Fitting a small binder to a DUF4440 domain

A proline sits at the end of a loop, its nonpolar ring right beside an aspartate on a strand. It belongs to our target, a DUF4440 domain-containing protein from Ignavibacteria, and our binder has 69 residues and two helices. All structures and binding effects here are predictions from modelled interfaces, not measurements.

The target sequence: MSPNEIIIKKERTILDRWITGDTFGFIEAAADEITYFDPGLEKRCTGKKEFQNWFSSFNGTFSFPDYELIDPQVQMHGDVGVLTFNFVGFMQDGSKEYWNSTEVYKLMEGEWKLIHSHWSQTKPKR

The starting binder: MTRKEELEAAKKEAEKRRIAARRILDDDELNSDSDEKLSEETKQELRELKEEYRALIVELQKEIEELEQ

Co-folded model of the target and the binder:
């Protein structure tokens, strides 16, 4: 299995947990030095402690029926992989949410760890 | 088991089955170098199954929310 396939499968495993309300997939994947951007955060989240505080505050408070990853791609540079994709969340009320994401993974002691994550919300196509 | 607990267990099982179907489809798409491609008929059956479980999850969540009212 290529590094690209490993990274994409890891992201899907994390998201499968996340949509059931389990935010610990992201927390467990995070490196100590992770940085994170989210529209709900005014400033960059820096370090695993802040990241864990943010994600744990939502744990168990939501769930979504489904999601799709659109055209996930990984740009590999040595032990770093930059994963990008478009995301569609299928909401309980039948509506959809559209997001883009950049997830930067690094191979650390035999495990791919998340060192940077950026999620931005987008508009549906006209 | 309470009715709510029954519904939550059914929802969790439906989530597992939806995820399983999607992973089979994703693995087929992601491993384009493999000679072990699924037929279009099999892929369509898996898409339909995934969508059926998505719909079931929506219905079960509605029932859970009604009990919480």
């Amino acid at each position: 299995m290529s590094p690209n396939e490993i990274i994409i499968k890891k992201e899907r495993t994390i998201l499968d947990r996340w949509i059931t309300g389990d935010t610990f997939g992201f927390i467990e994947a995070a490196a100590d030095e992770i940085t994170y951007f989210d529209p709900g955060l005014e400033k960059r989240c820096t370090g695993k402690k802040e990241f864990q505080n943010w994600f744990s505050s939502f744990n168990g408070t939501f769930s979504f029926p489904d999601y799709e990853l659109i055209d996930p791609q990984v740009q590999m540079h040595g032990d770093v992989g930059v994963l990008t994709f478009n995301f569609v969340g299928f909401m309980q009320d039948g509506s959809k949410e559209y997001w883009n994401s950049t997830e930067v993974y690094k191979l650390m002691e035999g495990e791919w760890k998340l060192i940077h994550s950026h999620w931005s919300q987008t508009k549906p196509k006209r | 088991m309470t009715r709510k607990e029954e519904l939550e267990a059914a929802k969790k099982e439906a989530e597992k089955r939806r995820i399983a179907a999607r992973r089979i489809l994703d693995d087929d798409e992601l491993n384009s170098d493999s000679d072990e491609k699924l037929s279009e008929e099999t892929k369509q059956e898996l898409r339909e199954l995934k969508e059926e479980y998505r719909a079931l999850i929506v219905e079960l969540q509605k029932e859970i929310e009604e009990l919480e009212q």

The proline is the target's P65, and the aspartate is D66. The binder's first helix reaches from these residues along a charged target helix bearing E5, K9, R12 and D16. Its second helix faces P65, D66, F90 and the loop around Q92. Each step makes one or more swaps in the template, our best design so far, and is judged against it.

We begin with K to R at position 11, R to L at position 22 and E to D at position 65. Our model estimates that these diminish binding. The binder's R22 had salt bridges to the target's D16 and D66, which leucine cannot make. That may matter, but the variant has no reliable pose to inspect, and we keep the starting design.

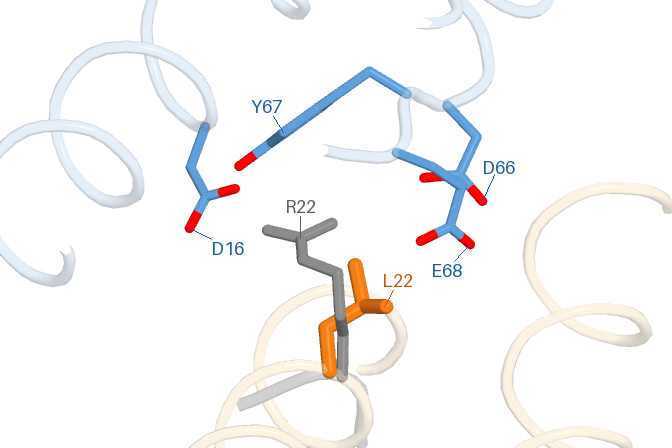
R to L at position 22, overlaid on the earlier pose near D16, D66, Y67 and E68, with the old side chain gray, the new one orange and target residues blue. Throughout, dashed lines are the polar contacts of just the one model drawn; some don't hold up in repeat predictions, and the text doesn't count them.

Next come R to H at position 23, L to M at position 30 and K to N at position 50. Together they are predicted to make the binder more potent. H23 and N50 replace salt bridges with hydrogen bonds, to the target's D16 and D66 respectively, while M30 adds the target's I8 to its packing against E5 and K9. Neutral polar groups seem acceptable beside these acids, though we cannot divide the credit. This becomes the template.

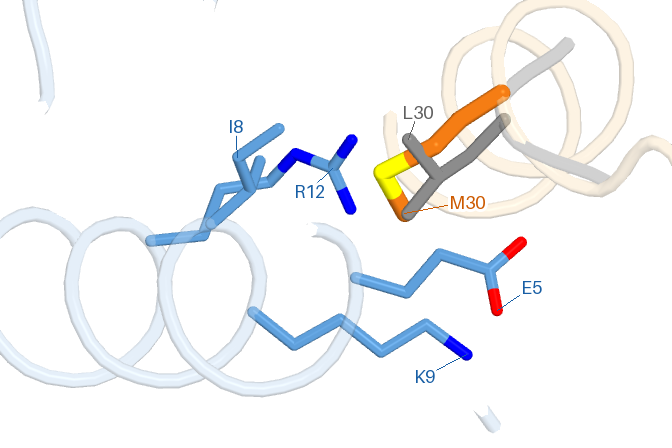
L to M at position 30, with the target's E5, I8, K9 and R12.

In this binder, I to R at position 19 boosts predicted binding. Both side chains pack against the target's D16, so the contacts don't explain the gain. A positive charge plausibly suits that acidic neighbor, although no salt bridge appears. We carry R19 forward.

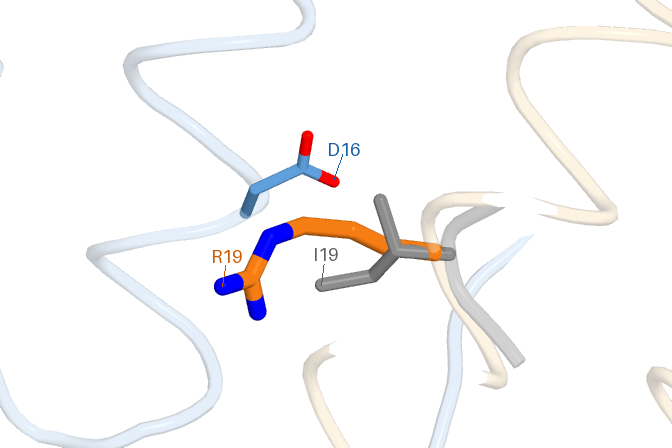
I to R at position 19, beside the target's D16.

On the second helix, we try N to R at position 50, I to N at position 57 and K to T at position 62, and computed binding weakens sharply. R50 gains salt bridges to the target's D66 and E68, but polar N57 only grazes P65, where isoleucine packed. The pose shifts, and the binder's R18 loses its hydrogen bond to the P65 backbone. Extra salt bridges are no guarantee, and the template stays.

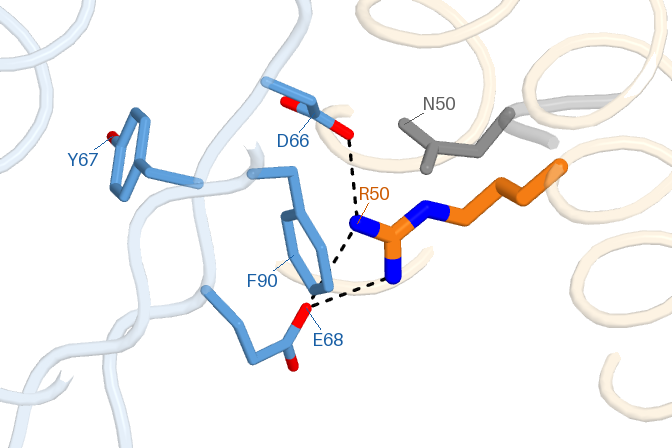
N to R at position 50, with the target's D66, Y67, E68 and F90.

Once we swap M to L at position 30 and R to G at position 54, the binder is expected to grip far more loosely. R54 lay against the target's P65, D66 and F90 and paired with the charge of D66. Glycine offers no side chain and tends to destabilize helices, which could explain why no dependable pose emerges. Neither swap is kept.

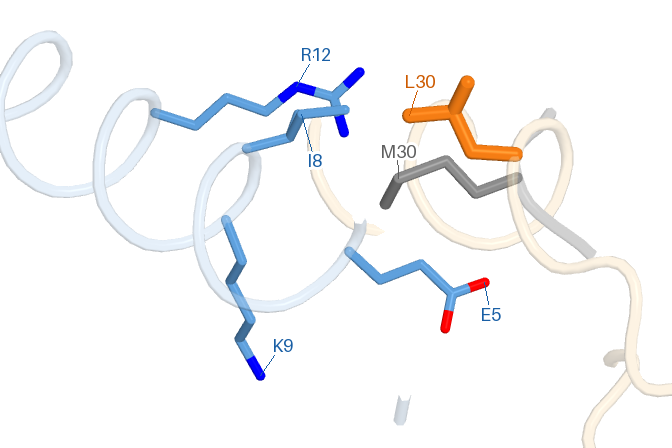
M to L at position 30, near the target's E5, I8, K9 and R12.

Now D to E at position 27, alone. The model estimates that it diminishes binding. The longer acid keeps the salt bridge to the target's K9, and the binder's E29 gains one to R12. But the binder's K11 and H23 lose hydrogen bonds, and its R54 comes off P65. Perhaps the extra length nudges the helix out of place. We keep aspartate.

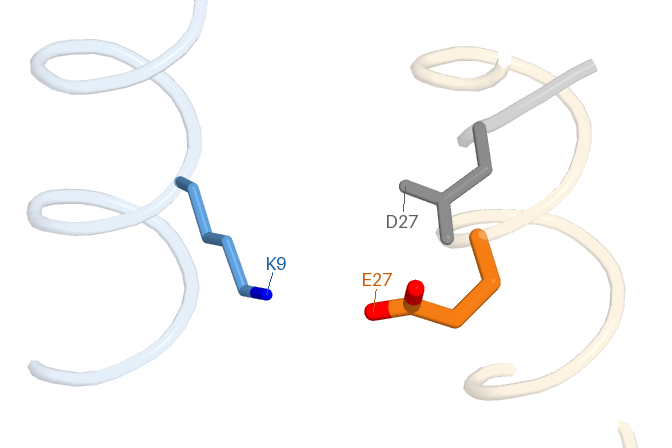
D to E at position 27, beside the target's K9.

Taking R to K at position 18, R to Y at position 19 and Q to H at position 61 is predicted to leave the binder much less potent. The binder's R18 held both the target's D66 side chain and the P65 backbone, a job that may need arginine's broad, forked tip. With no trustworthy pose, we cannot separate that from the other swaps, and we drop all three.

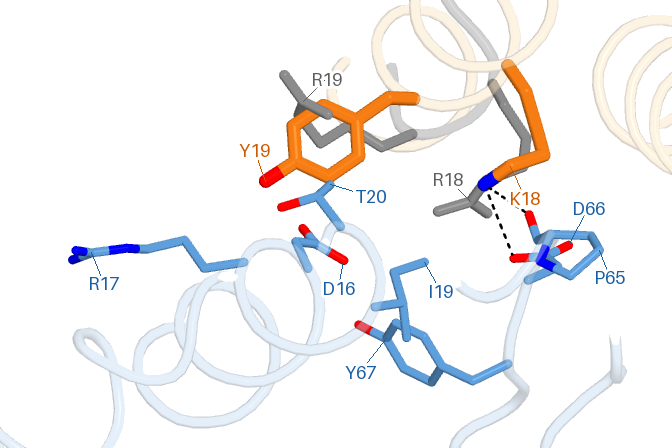
R to K at position 18 and R to Y at position 19, near the target's D16, T20, P65 and D66.

In this template, R to F at position 22 with I to Y at position 57 greatly reduces predicted binding. The binder's R22 was only brushing the target's D66 and Y67, while its I57 packed on P65. Aromatic rings might be awkward beside the acid or too bulky against the proline, but the model finds no convincing placement. The template stands.

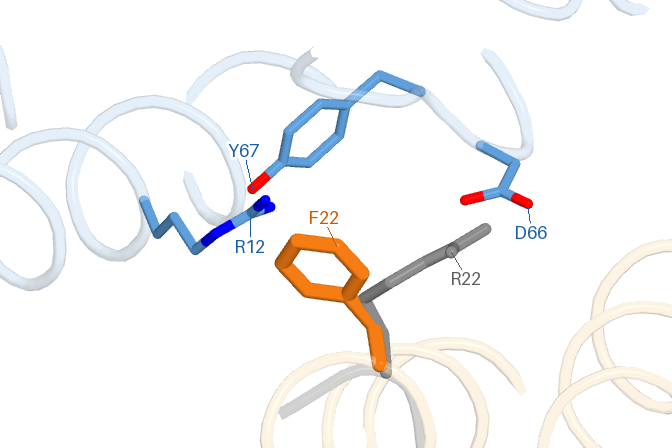
R to F at position 22, overlaid on the earlier pose near the target's R12, D66 and Y67.

Across both helices, we take H to R at position 23, N to K at position 50 and V to I at position 58, which greatly weakens modelled binding. R23 finds no lasting partner where histidine bonded to the target's D16. K50 pairs with E68 in place of D66, and I58 keeps P65 but loses valine's contact with Q92. Larger side chains seem to fit less well here, and we discard them.

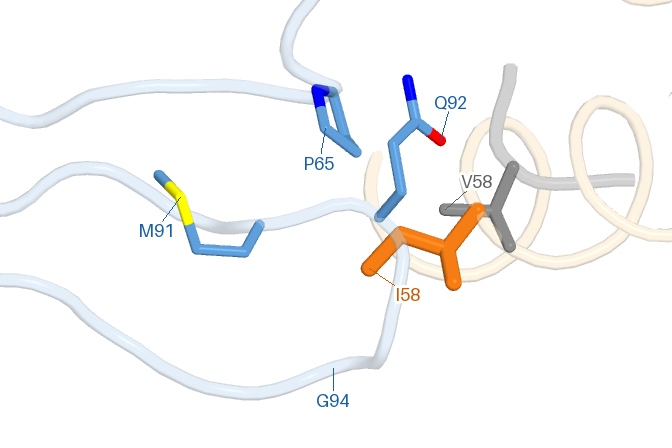
V to I at position 58, with the target's P65, M91, Q92 and G94.

With E to H at position 15, N to M at position 50 and I to T at position 57, the expected grip is far looser. Methionine cannot reproduce the binder's N50 hydrogen bond to the target's D66, and threonine offers P65 less nonpolar surface. Either could contribute, though the pose is too uncertain to say. Nothing carries forward.

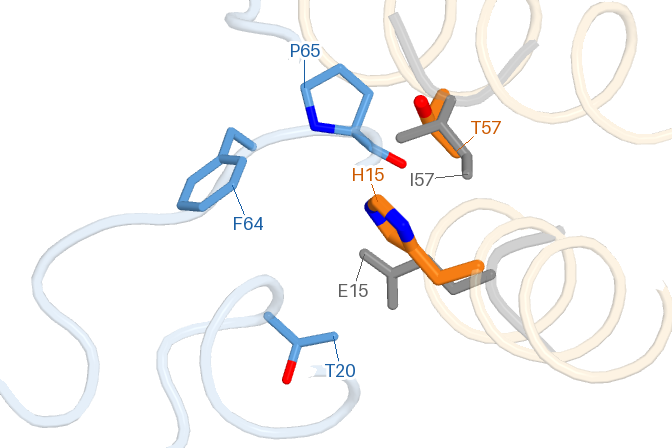
E to H at position 15 and I to T at position 57, overlaid on the earlier pose near the target's T20, F64 and P65.

For R to H at position 22 and K to R at position 62, our model estimates a large loss of binding. Both original residues touched the target only lightly, so their contacts don't explain why the variant lacks a credible pose. We stay with the template.

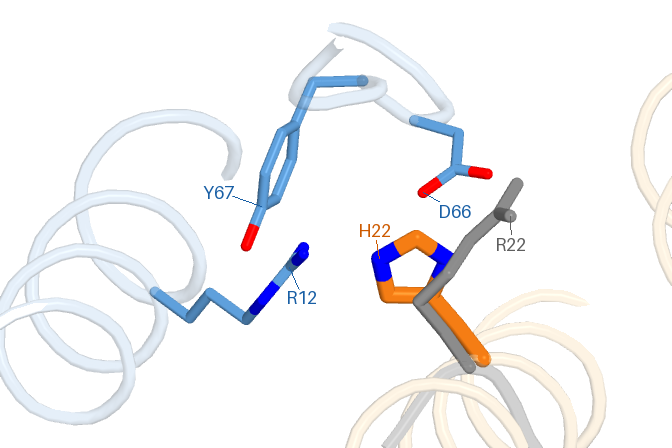
R to H at position 22, near the target's R12, D66 and Y67.

The pair N to K at position 50 and Q to S at position 61 is predicted to render the binder far less potent. Serine is probably too short to rest on the target's Q92 as glutamine did, and lysine displaces the asparagine that bonded to D66. No firm pose results, and we keep neither.

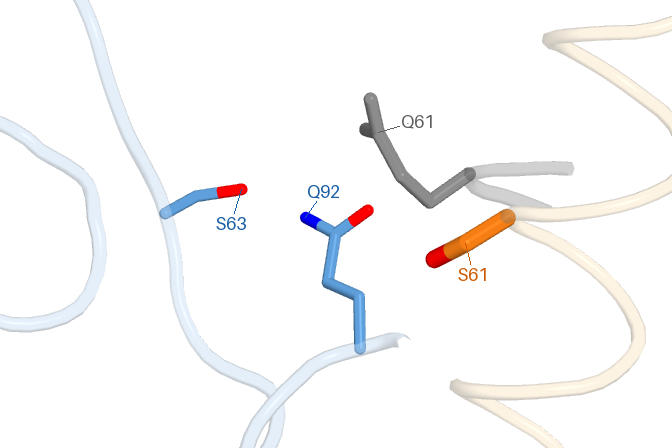
Q to S at position 61, with the target's S63 and Q92.

In this binder, R to K at position 22 with M to L at position 30 leaves predicted binding about the same. K22 makes a salt bridge to the target's D66 and a hydrogen bond to the Y67 backbone, while L30 covers E5, I8 and K9 just as methionine did. Losses elsewhere, including the binder's D27 salt bridge to K9, may offset the gains. The template is unchanged.

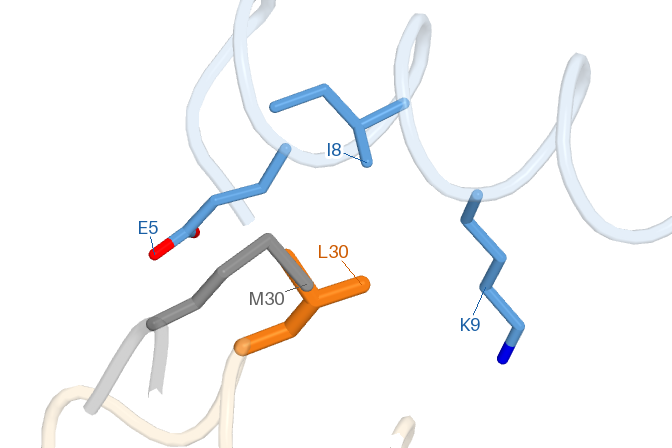
M to L at position 30, against the target's E5, I8 and K9.

Again spanning both helices, we try R to K at position 19, D to Y at position 26 and R to L at position 54, and computed binding falls steeply. This removes the charges that paired the binder's D26 with the target's R12, and its R54 with D66. The model cannot place the variant with assurance, so blame stays shared and the template stays too.

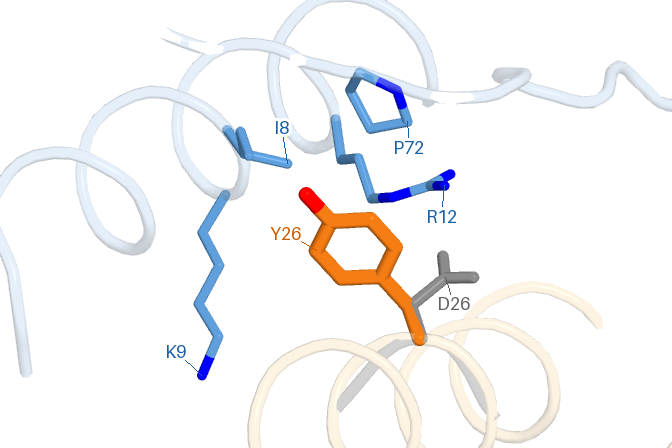
D to Y at position 26, overlaid on the earlier pose near the target's I8, K9, R12 and P72.

Once R to D at position 54 is made alone, the binder is expected to hold far more loosely. A short acid replaces a long side chain that packed on the target's P65 and F90, and it would face the like charge of D66. Repulsion and lost packing are reasonable explanations, though no reliable pose confirms them. We retain arginine.

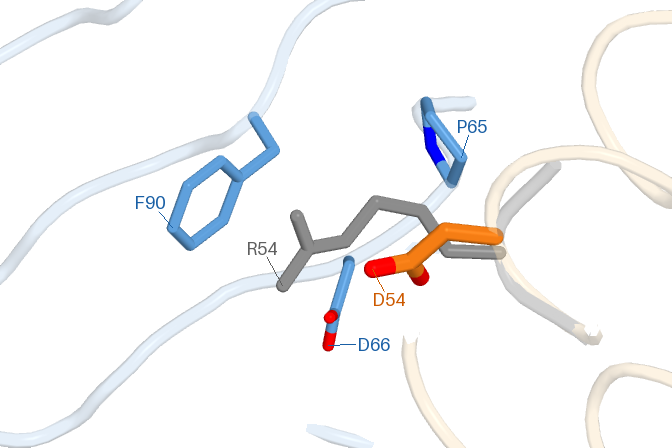
R to D at position 54, overlaid on the earlier pose near the target's P65, D66 and F90.

Then comes M to L at position 30 with R to Y at position 54. Our model estimates a large boost in binding. Y54 gives up the salt bridge to the target's D66, but packs against P65, F90, M91 and G94 and hydrogen bonds to the backbone of M91 and S95. The pose shifts, and the binder's R18 now pairs with E68 as well as D66. L30 keeps methionine's contacts, so tyrosine is the likelier cause, though it is not tested alone. A ring with a polar tip seems to offer what glycine, leucine and aspartate could not. This becomes the template.

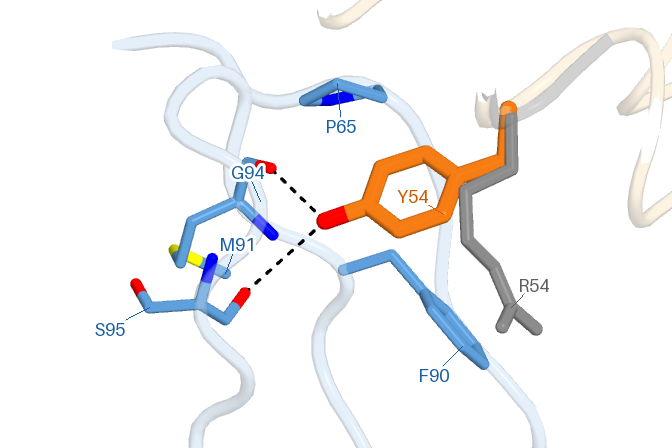
R to Y at position 54, with the old binder overlaid on the new pose, among the target's P65, F90, M91, G94 and S95.

Combining R to M at position 18, R to E at position 19 and R to N at position 22 is predicted to make the binder much less potent. In the template, these arginines pair with the target's D16, D66 and E68 and bond to the backbone of F64, P65 and Y67. Stripping their positive charge and adding an acid plausibly upsets that network, and no dependable pose remains. We keep the arginines.

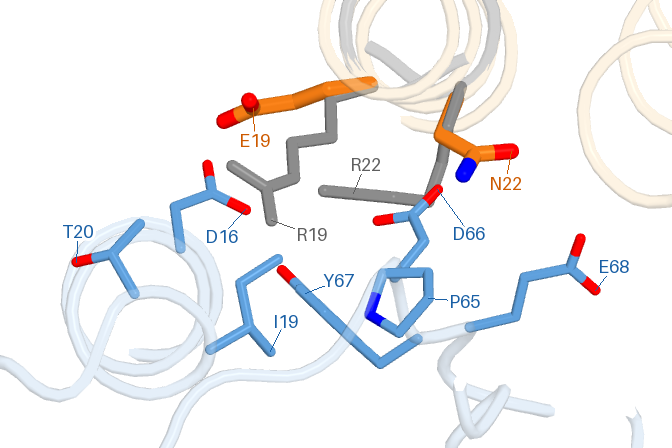
R to N at position 22 and R to E at position 19, overlaid on the earlier pose near the target's D16, P65, D66, Y67 and E68.

In this template, E to M at position 15 with H to R at position 23 greatly reduces predicted binding. The binder's E15 rested on the target's P65, and its H23 packed and hydrogen bonded against D16. Another arginine might crowd those nearby, but without a settled pose that is conjecture. Both swaps are dropped.

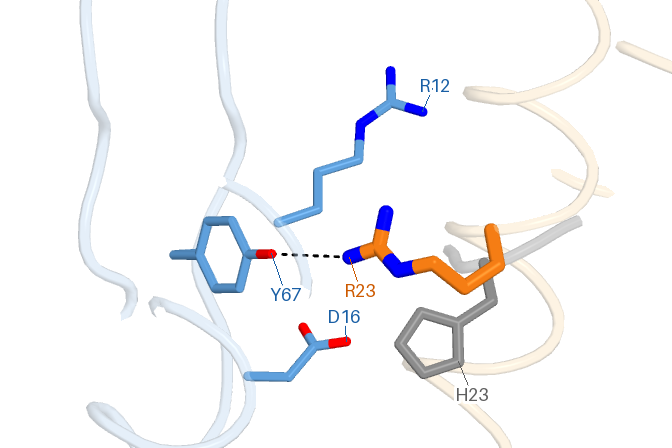
H to R at position 23, near the target's R12, D16 and Y67.

The best design, then, is the template carrying R19, H23, N50 and Y54, with position 30 back at its original leucine. Its modelled interface is high in confidence, and its predicted binding is far better than the start's.

Its sequence: MTRKEELEAAKKEAEKRRRAARHILDDDELNSDSDEKLSEETKQELRELNEEYYALIVELQKEIEELEQ

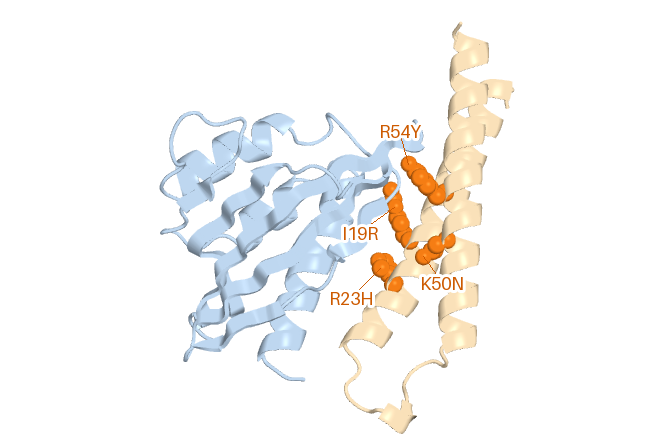
The final complex, with the target pale blue, the binder pale orange and side chains that differ from the start as orange spheres.

So what does this target want? The predictions favor tyrosine at binder position 54, packed among the target's P65, F90, M91 and G94 and bonded to the loop backbone. Around it, they favor keeping nonpolar I57 on P65, V58 against the loop and Q61 on the target's Q92.

On the binder's first helix, they favor arginines at 18, 19 and 22 for the target's acids and exposed backbone, and histidine at 23 for D16. Lysine at 22 appears tolerable in the earlier pose. Farther along, they favor acids at 26 and 29 facing the target's R12, aspartate over glutamate at 27, and leucine or methionine at 30 against I8.

They argue against an acid at position 54 and, less directly because the swaps came in groups, against glycine or leucine there, uncharged residues at 22, polar or bulky replacements at 57, and long side chains at 50. Above all, the predictions favor judging the whole fit, since a new salt bridge can come with a poorer interface.